# Mutations in a minibinder against an Amycolatopsis I36 peptidase inhibitor

The target is a peptidase inhibitor of family I36 from Amycolatopsis.

Target sequence: MLNKLRYGAALAAMGLATTIGTPATAQAASTLVAERHCAAAAWCDVGFYSYGGPLVIESDVSGGANVAIKSYISSSDCFRYGMVNDAPLNWACQSPGYGDRYALVGLADENGAWQSMYIKVYRV

Starting binder sequence: QSVKEMSKDEKIYQLRQVSRKEKSKPNASEEKLKLVARLVLILLFTDGPISEKDDDEVVALIEDFLNQ

In silico complex, binder last:
């Protein structure tokens, strides 16, 4: 959803590019279904109920060493790697399955200084 | 079913419950919380089987939790 369809908006760079993408399909507004912020943590997680449709996950870690991070949705094949200094990871899980789930973000350095992090889950 | 045979997802779920319960104590053990965090992250970042030593630590923590 936040995929290619969002790039088809008219006027998407007038003088910079003449790209007239496919007409943007009005996307139903994403609904925030779960959110958690964790201070001084090695991981941050939040539980939610999935109705099986696609999810968008925003995960961020900040404030410490630039180590690897991983974010995932339980009981699914959905995950995304990143680095602490990256902008917040915005990634999609197309088929999270039906039922109770948790979303999690964690950092690779469990012995280092724990960092600030958050995770947000949106239903598309 | 034995803890040893739990999937990685199930082990992470149980370790999350261990952490939650420990944090609710008036005298929570910082060392236990750090160990749980290390093991959760090992499970999270390792593709495939984790070391037998690490798996034994995971199993021990979860067994202790379930027997209380």
């Amino acid at each position: 959803m936040l995929n290619k369809l969002r790039y088809g908006a008219a006027l998407a760079a007038m003088g910079l590019a003449t790209t007239i993408g496919t007409p943007a399909t009005a996307q139903a507004a994403s609904t925030l279904v779960a959110e958690r912020h964790c201070a001084a943590a090695a991981w941050c997680d939040v539980g939610f109920y999935s109705y099986g449709g696609p999810l968008v996950i925003e995960s961020d870690v900040s404030g410490g060493a630039n180590v690897a991070i991983k974010s995932y949705i339980s009981s699914s094949d959905c995950f995304r790697y990143g680095m602490v200094n990256d902008a917040p990871l915005n990634w999609a899980c197309q088929s999270p399955g039906y039922g109770d789930r948790y979303a999690l973000v964690g950092l690779a350095d469990e012995n280092g200084a724990w960092q600030s992090m958050y995770i947000k889950v949106y239903r598309v | 079913q034995s803890v040893k045979e739990m999937s990685k997802d199930e082990k992470i779920y149980q370790l999350r419950q261990v952490s939650r319960k420990e944090k609710s104590k008036p005298n929570a053990s910082e060392e236990k919380l750090k160990l749980v965090a290390r093991l959760v992250l090992i499970l999270l970042f390792t593709d495939g089987p984790i070391s037998e030593k690490d798996d034994d630590e995971v199993v021990a923590l979860i067994e202790d939790f379930l027997n209380q």

Binding changes are assessed by prediction, so all structures and outcomes here are computed, not measured in the lab.

## Round 1: I12->M

The I12->M variant is predicted to be a stronger binder than the starting design. In binder helix 1, I12 rests against target Y102, whereas M12 lightly brushes both Y72 and Y102. The flexible, unbranched methionine may fit these rings more easily. This variant becomes the running best.

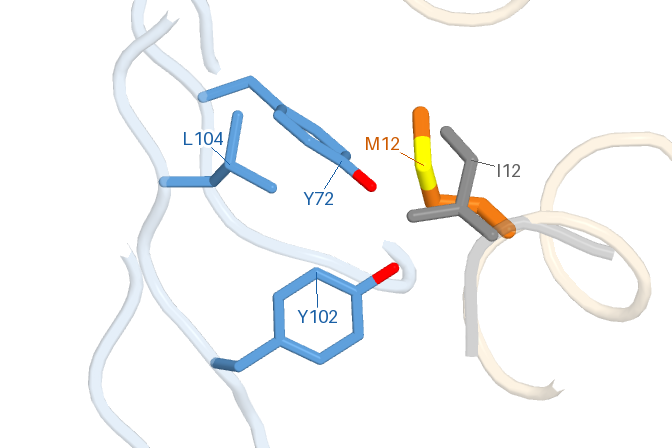
I12->M beside target Y72, Y102 and L104, with the old side chain gray, the new one orange and target residues blue. Dashes in these pictures mark polar contacts in a single prediction; some don't hold up in repeat predictions, and the text doesn't count them.

## Round 2: R20->L

With R20->L, the design binds less strongly in the model than the running best. R20, in helix 1, grazes target D45, while leucine finds no lasting contact. A polar side chain may suit this edge of the interface better. R20 stays.

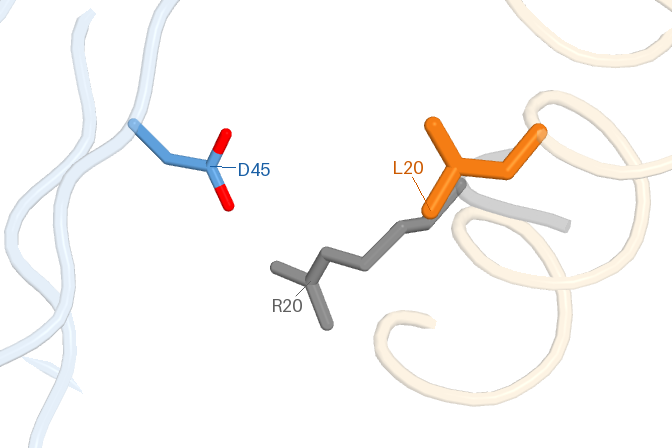
R20->L with target D45.

## Round 3: R16->K

When R16->K is included, the binder is expected to underperform the running best. R16, in helix 1, lies against target D45 and Y102 and forms a salt bridge with D45. Lysine keeps the charge but yields no reliable bound arrangement, which suggests that positive charge alone is insufficient here. The mutation is dropped.

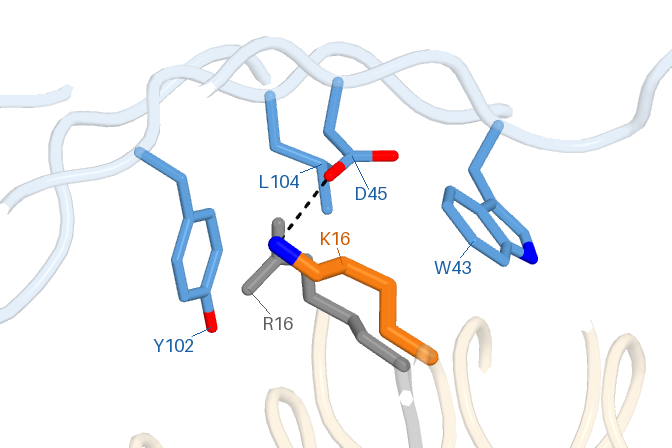
R16->K with target W43, D45, Y102 and L104.

## Round 4: S19->V

The S19->V mutation is predicted to reduce affinity sharply. S19, in helix 1, sits against target W43, and with valine the binder cannot be placed with confidence. The site may need a side chain that is both small and polar. S19 stays.

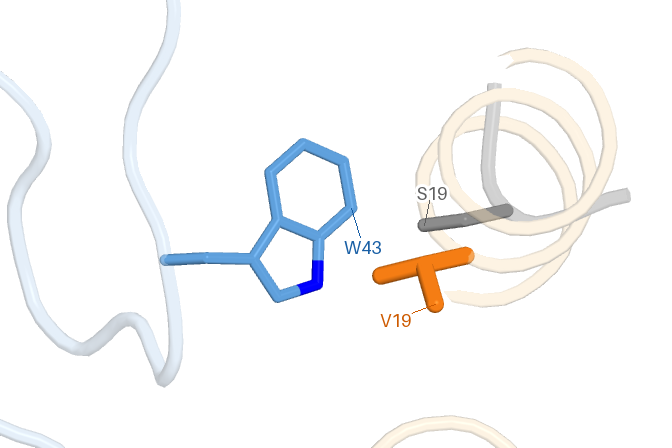
S19->V with target W43.

## Round 5: A28->P

The A28->P variant is modelled as a far stronger binder than the running best. Neither residue at this binder loop position holds a steady contact with the target, so contacts do not explain the gain. Proline restricts the backbone and might steady the loop between helices 1 and 2. The running best now carries I12->M + A28->P.

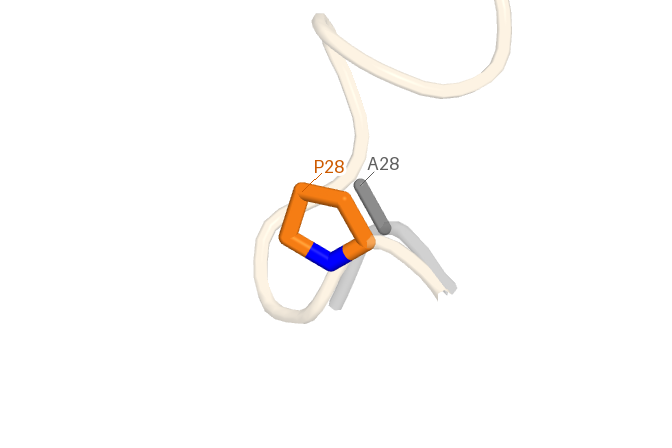
A28->P, with no target residue near enough to draw.

## Round 6: F45->V

Predicted binding of the F45->V variant is far weaker than that of the running best. F45, in helix 2, spans target A68, I69, K70, Y81, G106, L107 and A108. Valine reaches only A108 and is probably too short to cover this broad patch, even though binder I42 gains a contact with target E110. F45 is retained.

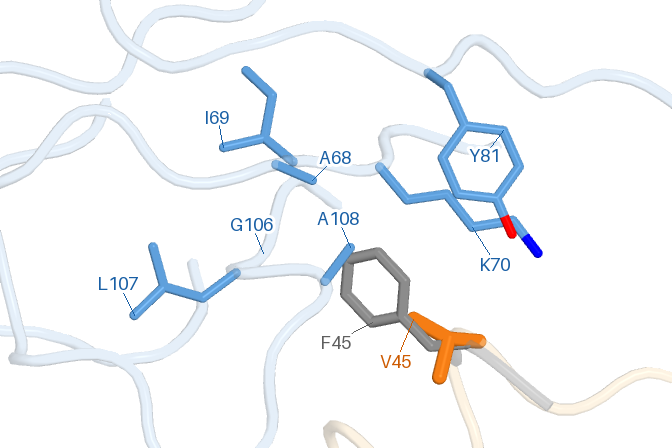
F45->V with target A68, I69, K70, Y81, G106, L107 and A108.

## Round 7: L44->Y

With L44->Y included, the binder is expected to fall far behind the running best. L44, in helix 2, nestles among target K70, Y72, L104 and G106, and its backbone hydrogen-bonds to K70. The tyrosine variant has no dependable pose, perhaps because its ring is too large for that space. L44 stays.

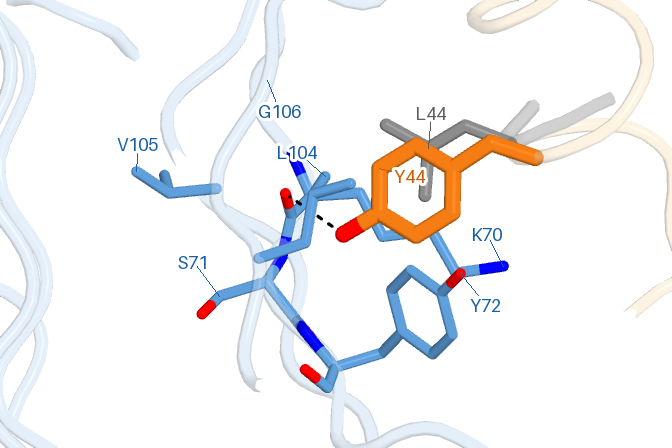
L44->Y with target K70, S71, Y72, L104, V105 and G106.

## Round 8: R16->K

R16->K, now tested alongside binder P28, is classed by the prediction as strongly affinity-reducing. Here R16 contacts target W43 as well as D45 and Y102, and keeps its salt bridge. Lysine again leaves the binder's placement uncertain, possibly because its compact charged tip suits the aromatic rings less well than arginine's flat end. It is dropped again.

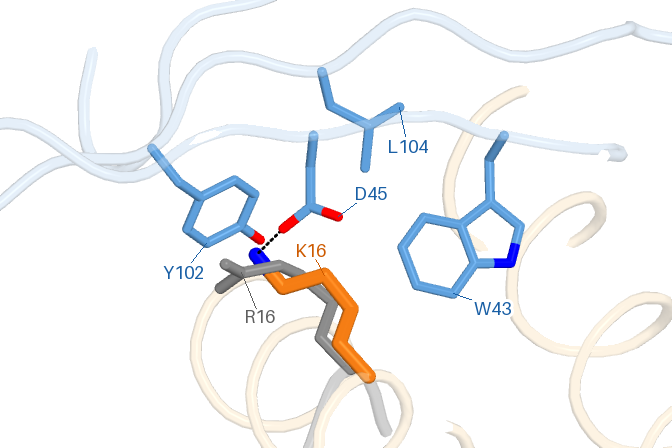
R16->K with target W43, D45, Y102 and L104.

## Round 9: S19->A

The S19->A variant is computed to be a much weaker binder than the running best. Alanine still meets target W43, while binder M12 gains contact with target Y72 and loses it with Y102. Since both alanine and valine fare badly, the serine hydroxyl may matter, although no hydrogen bond is seen to confirm this. S19 is kept.

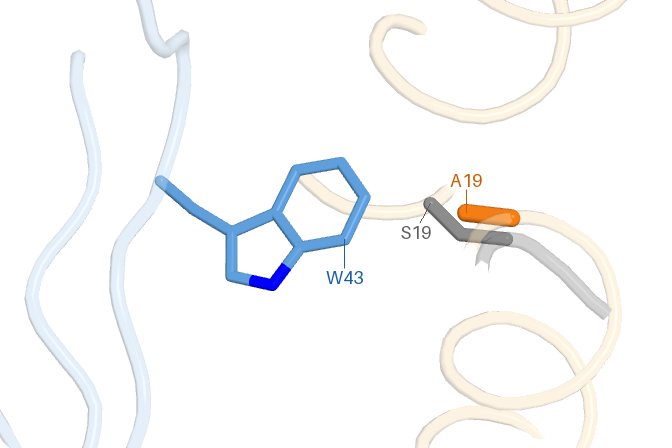
S19->A with target W43.

## Round 10: R16->M

With R16->M, the design binds more strongly in the model than the running best. Methionine gives up the salt bridge but still lies against target W43, D45 and Y102. Nearby, binder D9 trades a hydrogen bond to target S75 for one to Y72 and settles against Y72 and S74. Together with the lysine results, this suggests that fit against the aromatic rings matters more than charge. R16->M joins the running best.

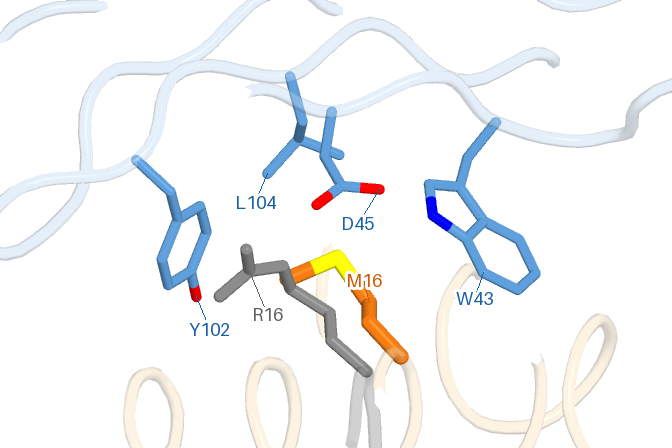
R16->M with target W43, D45, Y102 and L104.

## Round 11: D55->N

A binder carrying D55->N is expected to track the running best closely. Position 55 is in helix 3, and neither residue there engages the target consistently, which may be why removing the charge matters little. The mutation is not kept.

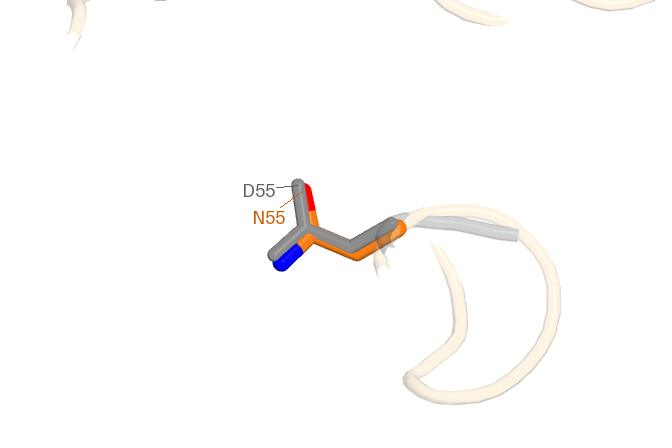
D55->N, with no target residue near enough to draw.

## Round 12: M12->W

M12->W is predicted to lower affinity greatly. Binder M12 now rests against both target Y72 and Y102, and tryptophan gives no trustworthy bound structure. With isoleucine also behind methionine, the site appears to prefer a slim, adaptable chain to branching or bulk. M12 stays.

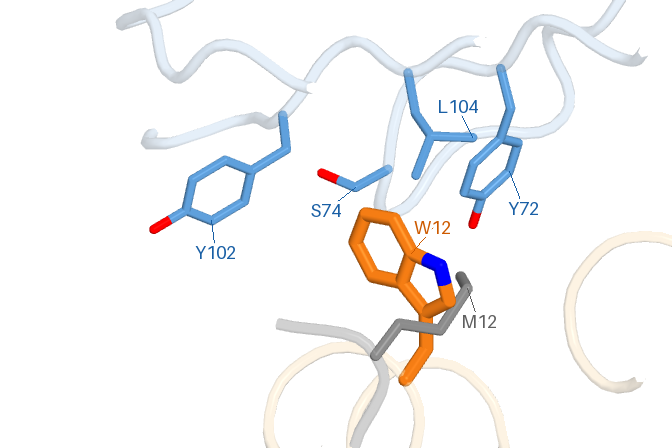
M12->W with target Y72, S74, Y102 and L104.

## Round 13: D9->M

The D9->M variant is predicted to be a weaker binder than the running best. D9, in helix 1, touches target Y72 and S74 and hydrogen-bonds to Y72 and the S75 backbone. Methionine lies against S74 and Y102 and keeps a backbone hydrogen bond to Y102, but loses the side-chain bonds. Binder M12 also loses contact with target Y72 and Y102, and either loss may contribute. D9 stays.

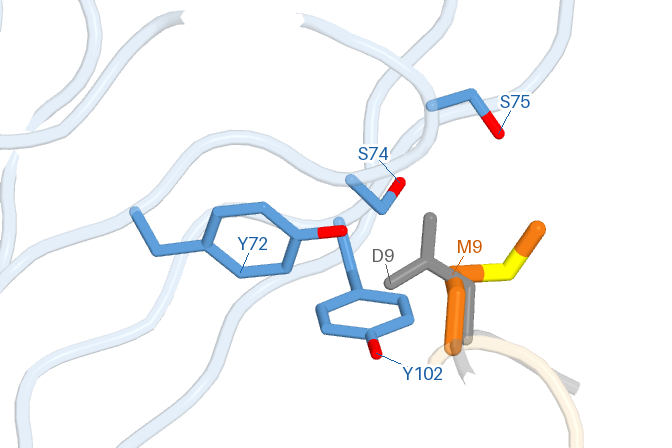
D9->M with target Y72, S74, S75 and Y102.

## Round 14: D9->Y

Modelled binding of the D9->Y variant is far weaker than that of the running best. Tyrosine contacts target S74, S75 and Y102, hydrogen-bonds to S75 and keeps the backbone bond to Y102. However, the bond to Y72 disappears, and binder M12 again parts from both target tyrosines. Larger residues here seem to disturb the neighbouring fit, and D9 is retained.

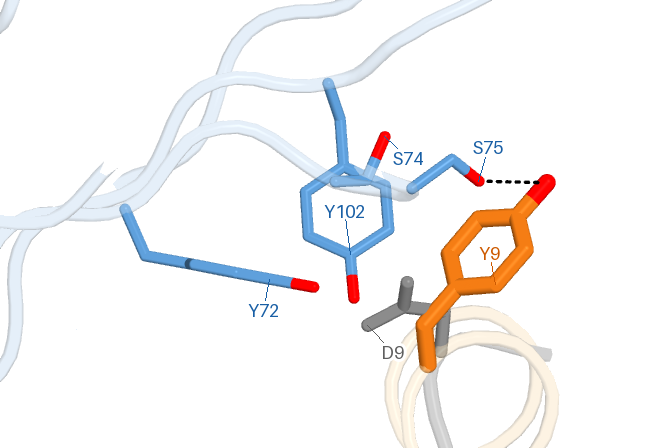
D9->Y with target Y72, S74, S75 and Y102.

## Round 15: R20->P

With R20->P included, the binder is expected to underperform the running best by a wide margin. Binder R20 now sits near the similarly charged target R36. Proline removes that pairing but leaves no reliable pose, plausibly because it disrupts the backbone hydrogen bonding of helix 1. The mutation is discarded.

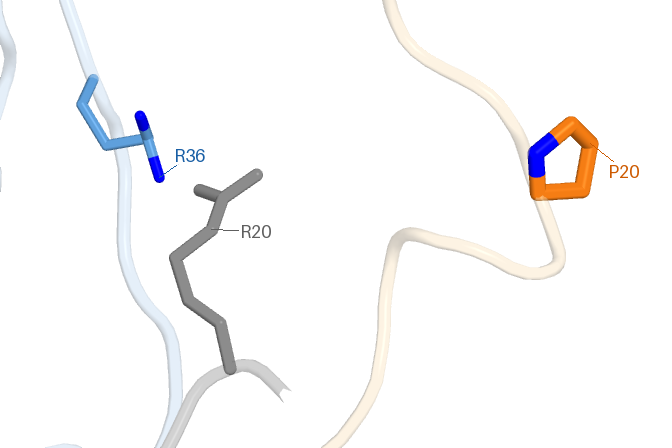
R20->P with target R36, the variant superimposed on the earlier design's pose.

## Round 16: F45->E

The prediction classes F45->E as affinity-reducing. Glutamate leaves most of the phenylalanine's patch to lie against target A108 and D109, hydrogen-bonding to the E110 backbone close to that residue's negative charge. Binder D9 and M12 also lose their hold on target Y72.

In exchange, binder R38 forms a salt bridge with target E110, binder I42 touches E110, and binder D47 hydrogen-bonds to target Y81. These gains may cushion the loss of the ring. F45 stays.

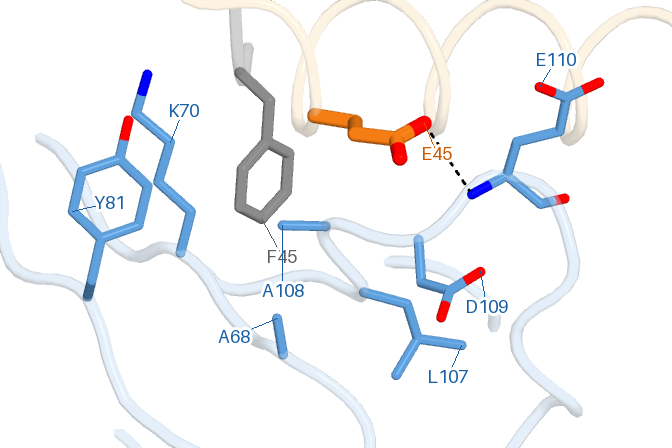
F45->E with target A68, K70, Y81, L107, A108, D109 and E110.

## Round 17: R20->Q

The R20->Q variant is about equal to the running best in predicted binding. Glutamine only skims target R36 and removes the pairing of like charges, with no evident benefit. Given the leucine and proline results, binder position 20 seems to want a polar, helix-compatible residue, charged or not. The running best is unchanged.

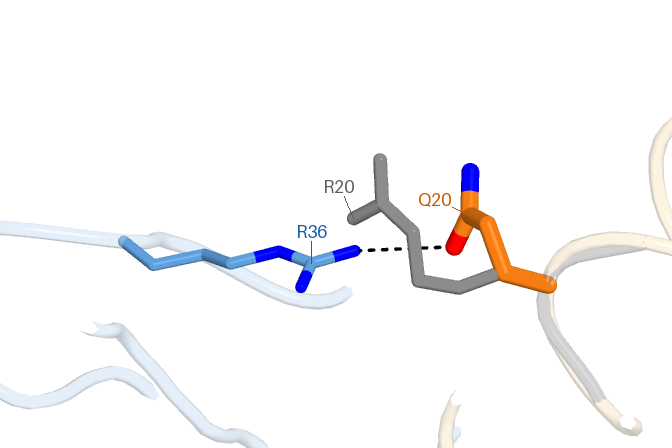
R20->Q with target R36, the old binder superimposed on the new pose.

## Final design: I12->M + R16->M + A28->P

The best design overall carries I12->M + R16->M + A28->P. It is predicted to bind far more strongly than the starting design, and its interface is modelled with confidence.

Final binder sequence: QSVKEMSKDEKMYQLMQVSRKEKSKPNPSEEKLKLVARLVLILLFTDGPISEKDDDEVVALIEDFLNQ

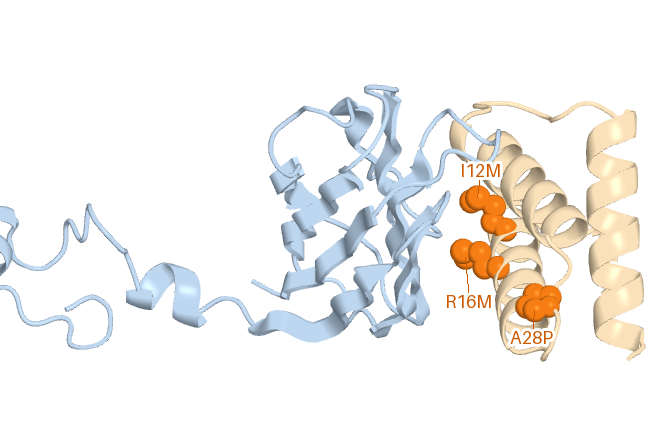
The final complex, with the target pale blue, the binder pale orange and the side chains changed by I12->M + R16->M + A28->P as orange spheres.

## What the predictions favor against this target

In binder helix 1, the predictions favor flexible, nonpolar methionines at positions 12 and 16, against the aromatic surface formed by target W43, Y72 and Y102. A salt bridge to target D45 is dispensable. Binder position 9 does best with a short aspartate that hydrogen-bonds to target Y72 and S75, and position 19 with serine against target W43. Position 20 accepts arginine or glutamine.

In helix 2, they favor leucine at 44, beside target K70, Y72, L104 and G106, and a broad phenylalanine ring at 45, covering target I69, K70, Y81 and G106 to A108. Binder A37, R38, V40 and L41 also line the interface, and loop residue D47 pairs with target K70, but their alternatives are untested. Proline is strongly favored at binder loop position 28 despite having no lasting target contact.

The predictions disfavor large aromatics at binder positions 9, 12 and 44, methionine at 9, lysine at 16, alanine or valine at 19, leucine or proline at 20, and valine or glutamate at 45.